Biochemist: The target is a DNA-binding protein from Burkholderiales, possibly just one domain, and the site spans several helices and neighbouring loops. The binder is a nanobody.

Target: MPNTTAHPALPVAKYLLERYGPLMHGRELWSTLGYVSAQAFRSAVRKGTVPIGTFTIESRRGRFAKTLDVAAWLSSLDSSDEATGSMEPVLEKTMPP

Starting binder: QVQLQESGGGLVQAGGSLRLSCAASGITDSLYRMAWYRQTPGKQRERIAIILPEGFRIYVDSVKGRFTISRDDAKNTMYLQMNSLIPEDTAVYYCNLLFTTDDGIISFWGRGTQVTVSS

Predicted complex (target, then binder):
Amino acid sequence: MPNTTAHPALPVAKYLLERYGPLMHGRELWSTLGYVSAQAFRSAVRKGTVPIGTFTIESRRGRFAKTLDVAAWLSSLDSSDEATGSMEPVLEKTMPP
Amino acid sequence: QVQLQESGGGLVQAGGSLRLSCAASGITDSLYRMAWYRQTPGKQRERIAIILPEGFRIYVDSVKGRFTISRDDAKNTMYLQMNSLIPEDTAVYYCNLLFTTDDGIISFWGRGTQVTVSS
Repeated sequence: MPNTTAHPALPVAKYLLERYGPLMHGRELWSTLGYVSAQAFRSAVRKGTVPIGTFTIESRRGRFAKTLDVAAWLSSLDSSDEATGSMEPVLEKTMPP
Repeated sequence: QVQLQESGGGLVQAGGSLRLSCAASGITDSLYRMAWYRQTPGKQRERIAIILPEGFRIYVDSVKGRFTISRDDAKNTMYLQMNSLIPEDTAVYYCNLLFTTDDGIISFWGRGTQVTVSS
């Protein structure tokens, strides 16, 4: 059997759960997803382009997401399989000539 | 237009230290995910450290305790302090900046800086 070409995984879920608990909302949610403002996040909610499921909770302000979903999304951006193809075309177009 | 400029690479003896810098220009906001990656010839690019907008830092096990990622939001600059370097750290190091917009993800990469650790 060939040895695994291991890709070290960032332990995102552990750290986010310790810091934020099981749900994220407000600035901690949209900034961790990479939005530059609450308005950008709300626009993404209206357009349906937020990359994870979000929801409202009765009697609470704003939108929430499961912390584990945020962690899984961040980890998927760092997954090794995208490094061979999916990010490469984008990188070559946005990197210097 | 966003541009990333890396510096601080070079040749260093095992056990030594280097500090990499990644200066971002063309940015109007400082709330963004930044990361350091590295790549050795013939291998896939490896994500080694990430810093979240509130300064929360996450590392892979192979560099934890030896490398420290940091950022200076006033200068829009990210750093990677690399201590106790070993030959296995030899690689091209890339900085990455990621914005998430309501139309999708925009990612920027530096050109890379070579780090060579001699035994």

How do they meet?

Structural biologist: Every structure and outcome here is computed, and nothing is measured. Numbering each chain sequentially, the binder's CDR2 lies against target Leu10, Tyr15 and Arg19, while CDR3 follows the target's Gly34 loop towards Lys47.

Biochemist: What does R33I/F56D do?

Structural biologist: It is inferior by the score to the starting design, our incumbent. Binder Arg33 only grazes the target, but Phe56 rests against target Tyr15, Leu16 and Arg19. The variant has no reliable pose, so neither mutation can be singled out.

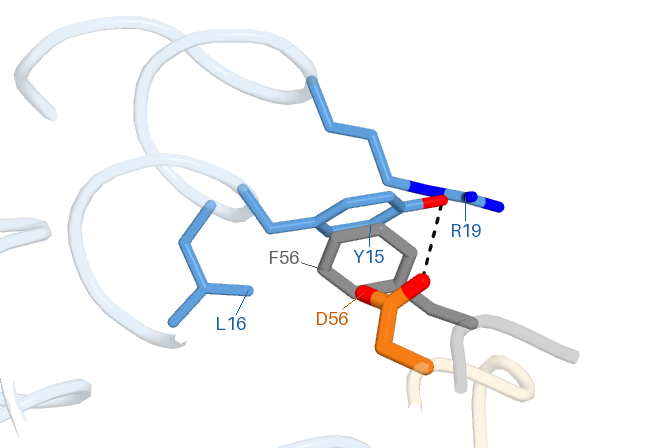
F56D beside target Tyr15, Leu16 and Arg19, with the old side chain gray, the new one orange and target residues blue. Dashes in these pictures mark polar contacts in a single prediction; some don't hold up in repeat predictions, and the text doesn't count them.

Biochemist: And F56W/I58L?

Structural biologist: Also inferior. Binder Ile58 sits beside Phe56, covering target Leu10, Pro11, Val12 and Tyr15. Both mutations keep hydrophobic character, so shape may matter, although the new placement is uncertain.

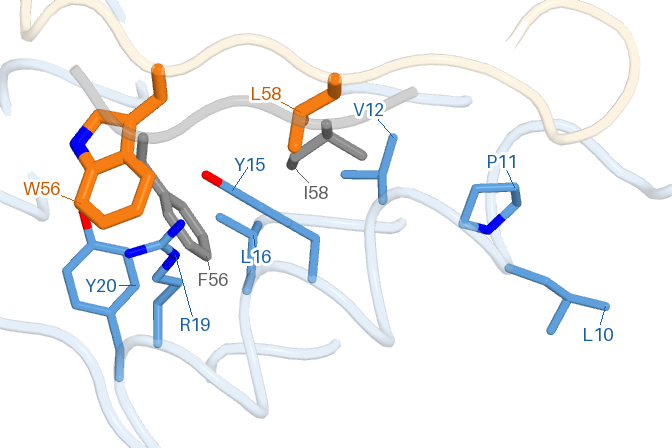
F56W/I58L near target Leu10, Val12, Tyr15 and Arg19.

Biochemist: What about T101E/D102S in CDR3?

Structural biologist: The score rates it inferior, and no dependable pose emerges. Binder Thr101 only brushes target Tyr35, whereas Asp102 hydrogen-bonds to target Ser43 and forms a salt bridge with Lys47. Serine cannot supply that charge, which may contribute.

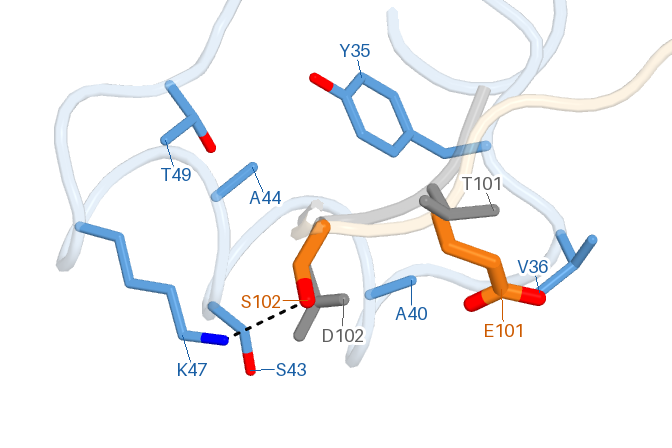
T101E/D102S near target Tyr35, Ser43 and Lys47.

Biochemist: How does R57E/Y59W fare?

Structural biologist: It is superior by the score and becomes the incumbent. Binder position 57 has no lasting contact either way, and position 59 still just skims target Leu10 and Pro11. Binder Leu52 gains contact with target Thr32, but the mutated residues' own contacts don't explain the improvement.

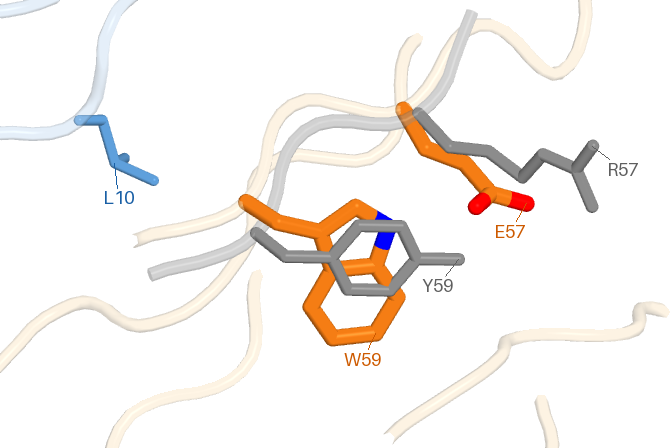
R57E/Y59W with target Leu10.

Biochemist: And F99E/D103P?

Structural biologist: Far inferior, with no trustworthy pose. Binder Phe99 leans on target Val36, and Asp103 pairs with target Lys47. Glutamate puts charge in a hydrophobic position, while proline removes a charge and constrains the loop; either could hurt.

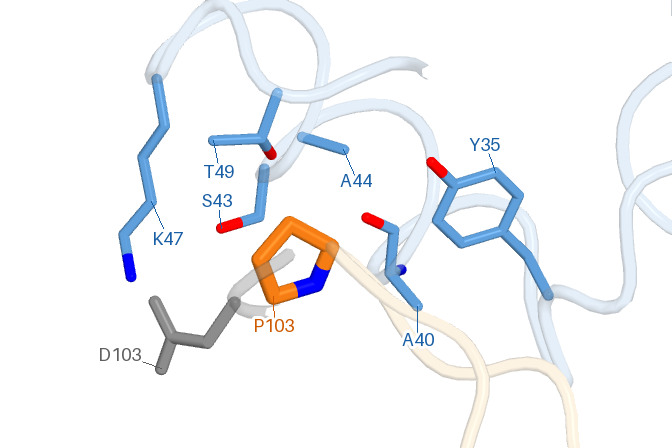
D103P laid onto the earlier design's pose, near target Ser43 and Lys47.

Biochemist: What comes of F56R/T101A?

Structural biologist: By the score it is far inferior. Binder Thr101 has little contact to lose, while arginine at 56 would bring positive charge near target Arg19. Repulsion is plausible, though the variant cannot be placed reliably.

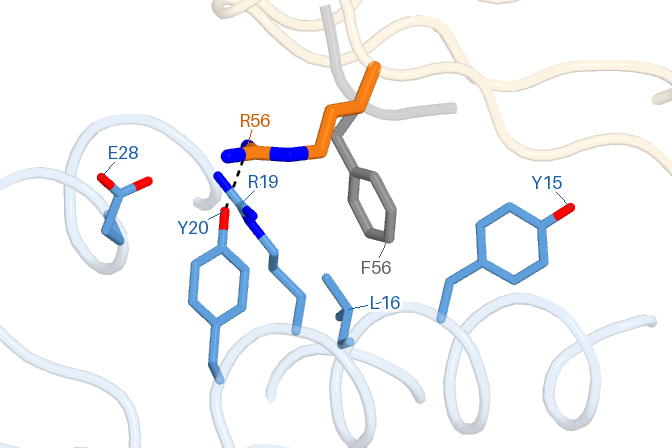
F56R near target Tyr15, Arg19 and Tyr20.

Biochemist: And D29I/T100F?

Structural biologist: Far inferior again, its pose unresolved. Binder Asp29 now only grazes target Val36, but Thr100 hydrogen-bonds to the backbone of target Leu33 and Gly34. Phenylalanine lacks the hydroxyl for the Leu33 bond, a possible cost.

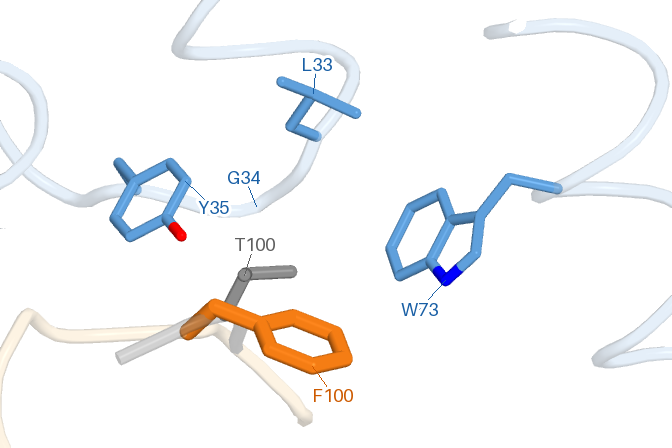
T100F near target Leu33, Gly34 and Tyr35.

Biochemist: How about I50Y/F108L?

Structural biologist: This variant is inferior. Binder Ile50 touches target Leu10, and Phe108 hardly reaches target Val90. Without a credible new pose, the cause stays open.

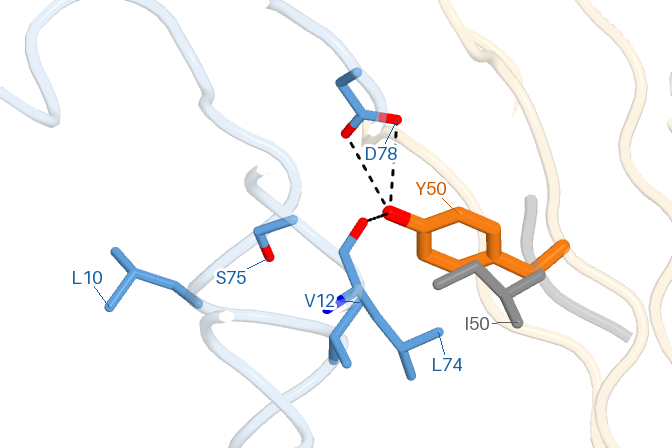
I50Y near target Leu10, Val12 and Leu74.

Biochemist: D102M/F108I?

Structural biologist: Inferior by the score, with uncertain placement. Methionine cannot reproduce binder Asp102's polar links to target Ser43 and Lys47, which seems a likelier cost than changing the peripheral binder Phe108.

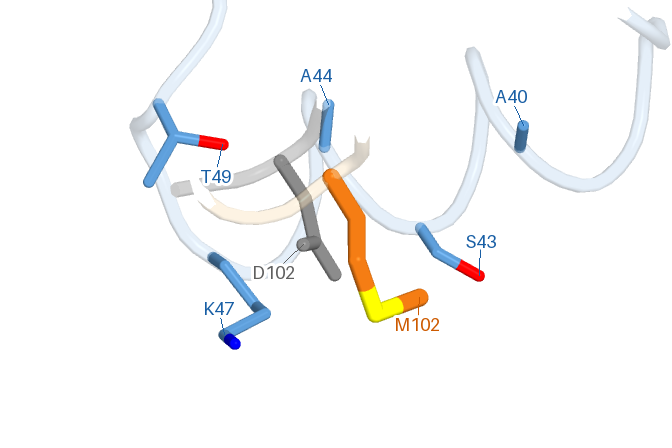
D102M near target Ser43, Ala44 and Lys47.

Biochemist: What does F99L/D102Y give?

Structural biologist: A far inferior variant with no settled pose. It shrinks the binder's side chain against target Val36 and replaces the compact acid at target Lys47 with a bulky, neutral ring. Their effects cannot be separated.

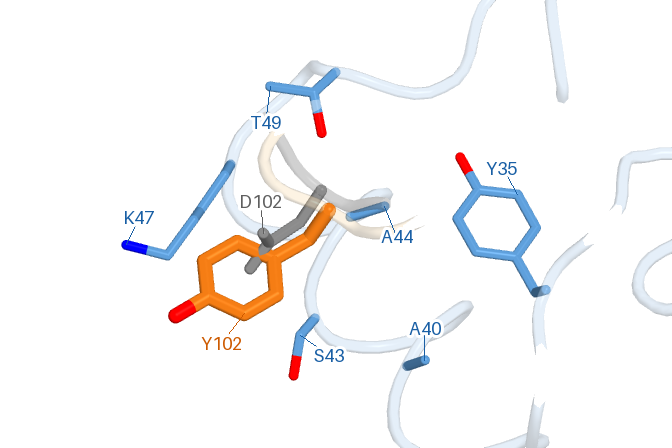
D102Y near target Ser43, Lys47 and Thr49.

Biochemist: And F56R/T101E?

Structural biologist: That too is far inferior, and its contacts are unclear. Binder Arg56 now fares badly with two different residues at 101, consistent with a positive charge being unwelcome beside target Arg19.

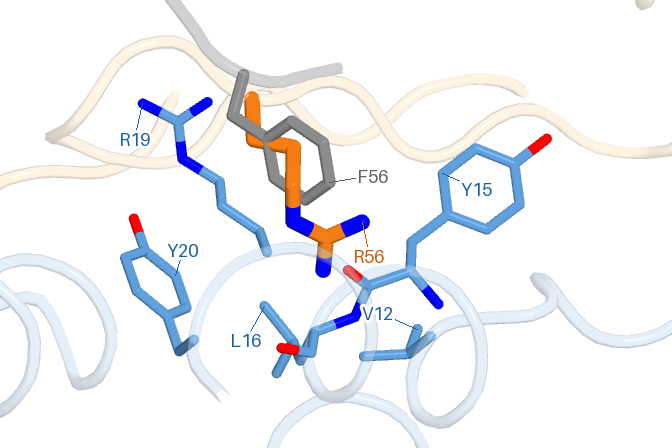
F56R laid onto the earlier design's pose, near target Tyr15 and Arg19.

Biochemist: What happens with L31G/F56D?

Structural biologist: It is about level by the score, so the incumbent stays. In a shifted pose, binder Asp56 hydrogen-bonds to target Tyr15 and Tyr20 and forms a salt bridge with Arg19. However, binder Gly31 gives up leucine's packing against target Arg27 and Trp30, and binder Lys64 loses its bond to Tyr15. Gains and losses may cancel.

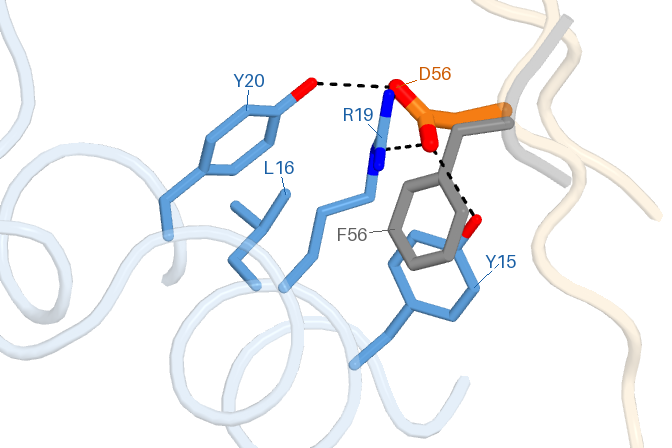
F56D with target Tyr15, Arg19 and Tyr20.

Biochemist: And E54L/F56D?

Structural biologist: Far superior by the score, and both mutations carry forward. Binder Asp56 again engages target Tyr15, Tyr20 and Arg19, and the bond from binder Lys64 again goes. Binder position 54 trades a salt bridge with target Arg27 for packing against Arg27 and Glu28. An acid suits tyrosine hydroxyls and arginine, while leucine can cover the carbon stems of charged residues. Removing binder Glu54 may also avoid crowding two acids together.

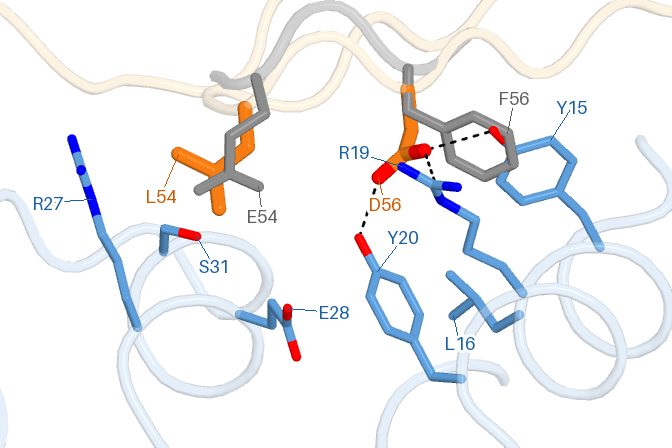
E54L/F56D with target Tyr15, Arg19, Tyr20, Arg27 and Glu28.

Biochemist: How does I50F/G104N compare?

Structural biologist: It is inferior. Binder Phe50 meets target Val12 and Leu74 instead of Leu10, while position 104 still makes no stable contact. The pose moves and framework contacts with target His7 and Leu10 disappear, perhaps to accommodate the ring.

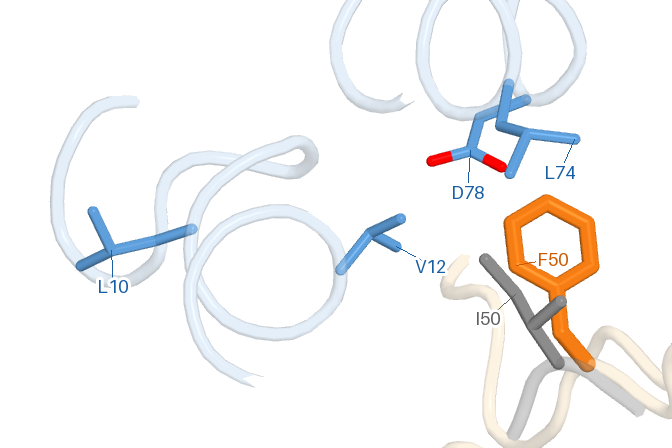
I50F among target Leu10, Val12 and Leu74.

Biochemist: And I50S/I105P?

Structural biologist: Roughly a tie, leaving the incumbent in place. Binder Ser50 loses target Leu10, while Pro105 settles against target Trp73, which isoleucine only skims in the incumbent. The pose shifts and framework contacts are exchanged, so the changes may offset each other.

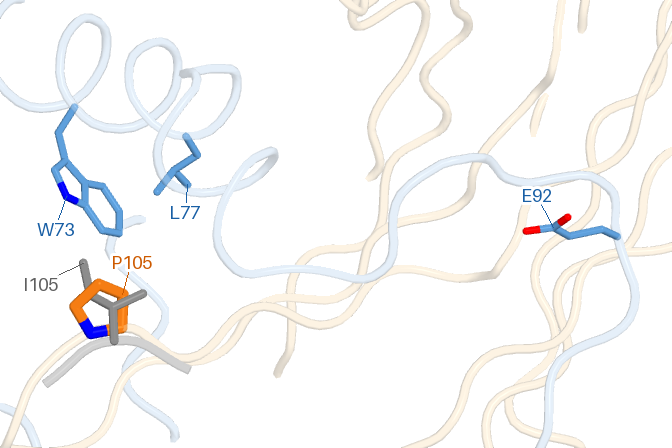
I105P near target Trp73, Leu77 and Glu92.

Biochemist: What of L54E/T101D?

Structural biologist: The score puts it far below the incumbent, and its pose is unreliable. It removes the leucine lying against target Arg27 and Glu28 and restores an acid near binder Asp56. That fits a preference for leucine here, though binder Asp101 could also be responsible.

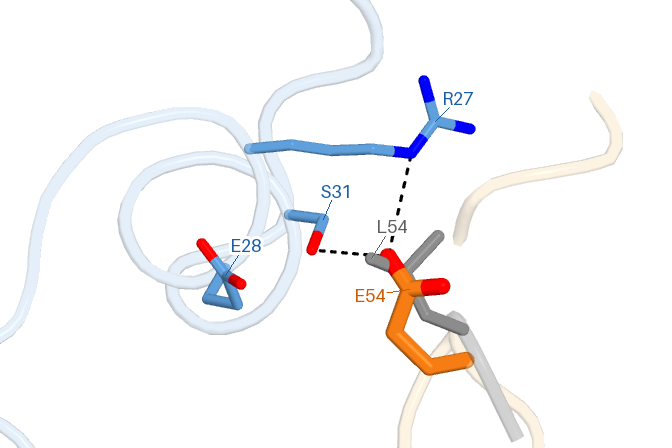
L54E near target Arg27, Glu28 and Ser31.

Biochemist: And R33I/I105L?

Structural biologist: Far superior, making it the new incumbent. Two marginal contacts become real packing: binder Ile33 meets target Gly34 and Trp73, and binder Leu105 also meets Trp73. Aliphatic side chains plausibly suit that ring. The pose shifts, with binder Tyr37 and Arg45 bonding to target Ser79's backbone, although binder Arg47 loses its salt bridge to target Asp78. R33I with F56D is inferior in the starting background, so context appears to matter.

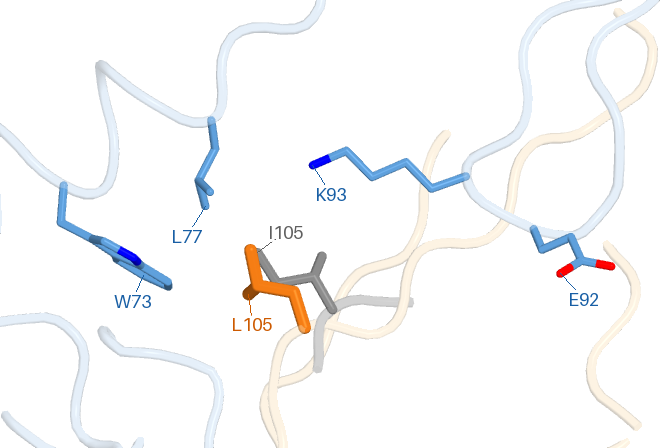
I105L near target Trp73 and Leu77.

Biochemist: What does T100F/I106H do?

Structural biologist: It comes out inferior by the score. Binder Phe100 keeps the backbone bond to target Gly34, adds one to Val36 and reaches Pro51 and Trp73, but loses the Leu33 bond. Binder Ile33 also loses Trp73, suggesting competition for that surface. Position 106 makes no consistent contact before or after.

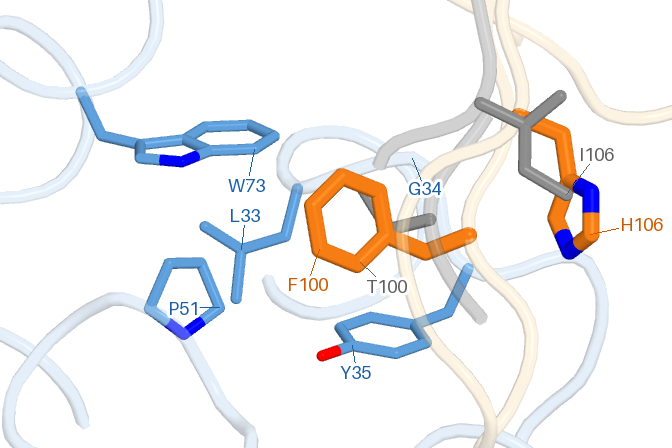
T100F/I106H with target Leu33, Gly34, Pro51 and Trp73.

Biochemist: And Y32K/T100F?

Structural biologist: Far inferior. Binder position 32 holds no steady contact, and Phe100 again lacks the bond to target Leu33. Binder Phe99 also leaves target Val36, and binder Asp102 leaves target Ser43. Every T100F variant is inferior, which suggests threonine helps seat CDR3, though none isolates it.

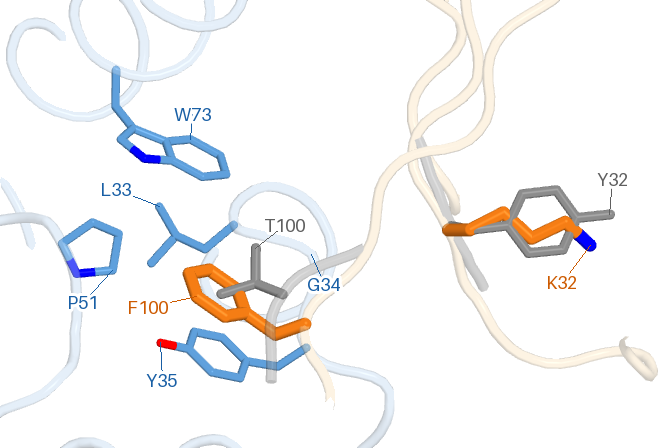
Y32K/T100F with target Leu33, Gly34, Tyr35 and Trp73.

Biochemist: Which design is best overall?

Structural biologist: The one carrying R33I/E54L/F56D/R57E/Y59W/I105L. It is far superior to the start by the score, with a confidently predicted interface.

Its sequence: QVQLQESGGGLVQAGGSLRLSCAASGITDSLYIMAWYRQTPGKQRERIAIILPLGDEIWVDSVKGRFTISRDDAKNTMYLQMNSLIPEDTAVYYCNLLFTTDDGLISFWGRGTQVTVSS

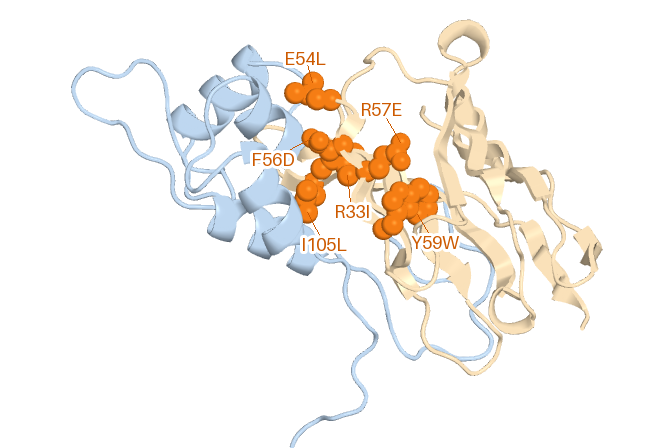
The whole final complex, with the target pale blue, the binder pale orange and side chains that differ from the start as orange spheres.

Biochemist: So what does this target want from a binder?

Structural biologist: In CDR2, the predictions favor Asp56 facing target Tyr15, Arg19 and Tyr20, together with Leu54 against target Arg27 and Glu28. Binder Ile50 and Ile58 cover the hydrophobic stretch from target Leu10 to Tyr15, while binder Glu57 and Trp59 help as a pair for unclear reasons. Aliphatic residues at binder 33 and 105 are jointly favored around target Trp73.

In CDR3, they favor keeping Phe99 on target Val36, Thr100 bonded to the target backbone, and the acids Asp102 and Asp103 at target Lys47. With the caution that every mutation comes paired, they argue against arginine at binder 56, aromatic rings at 50 or 100, and replacing Asp102.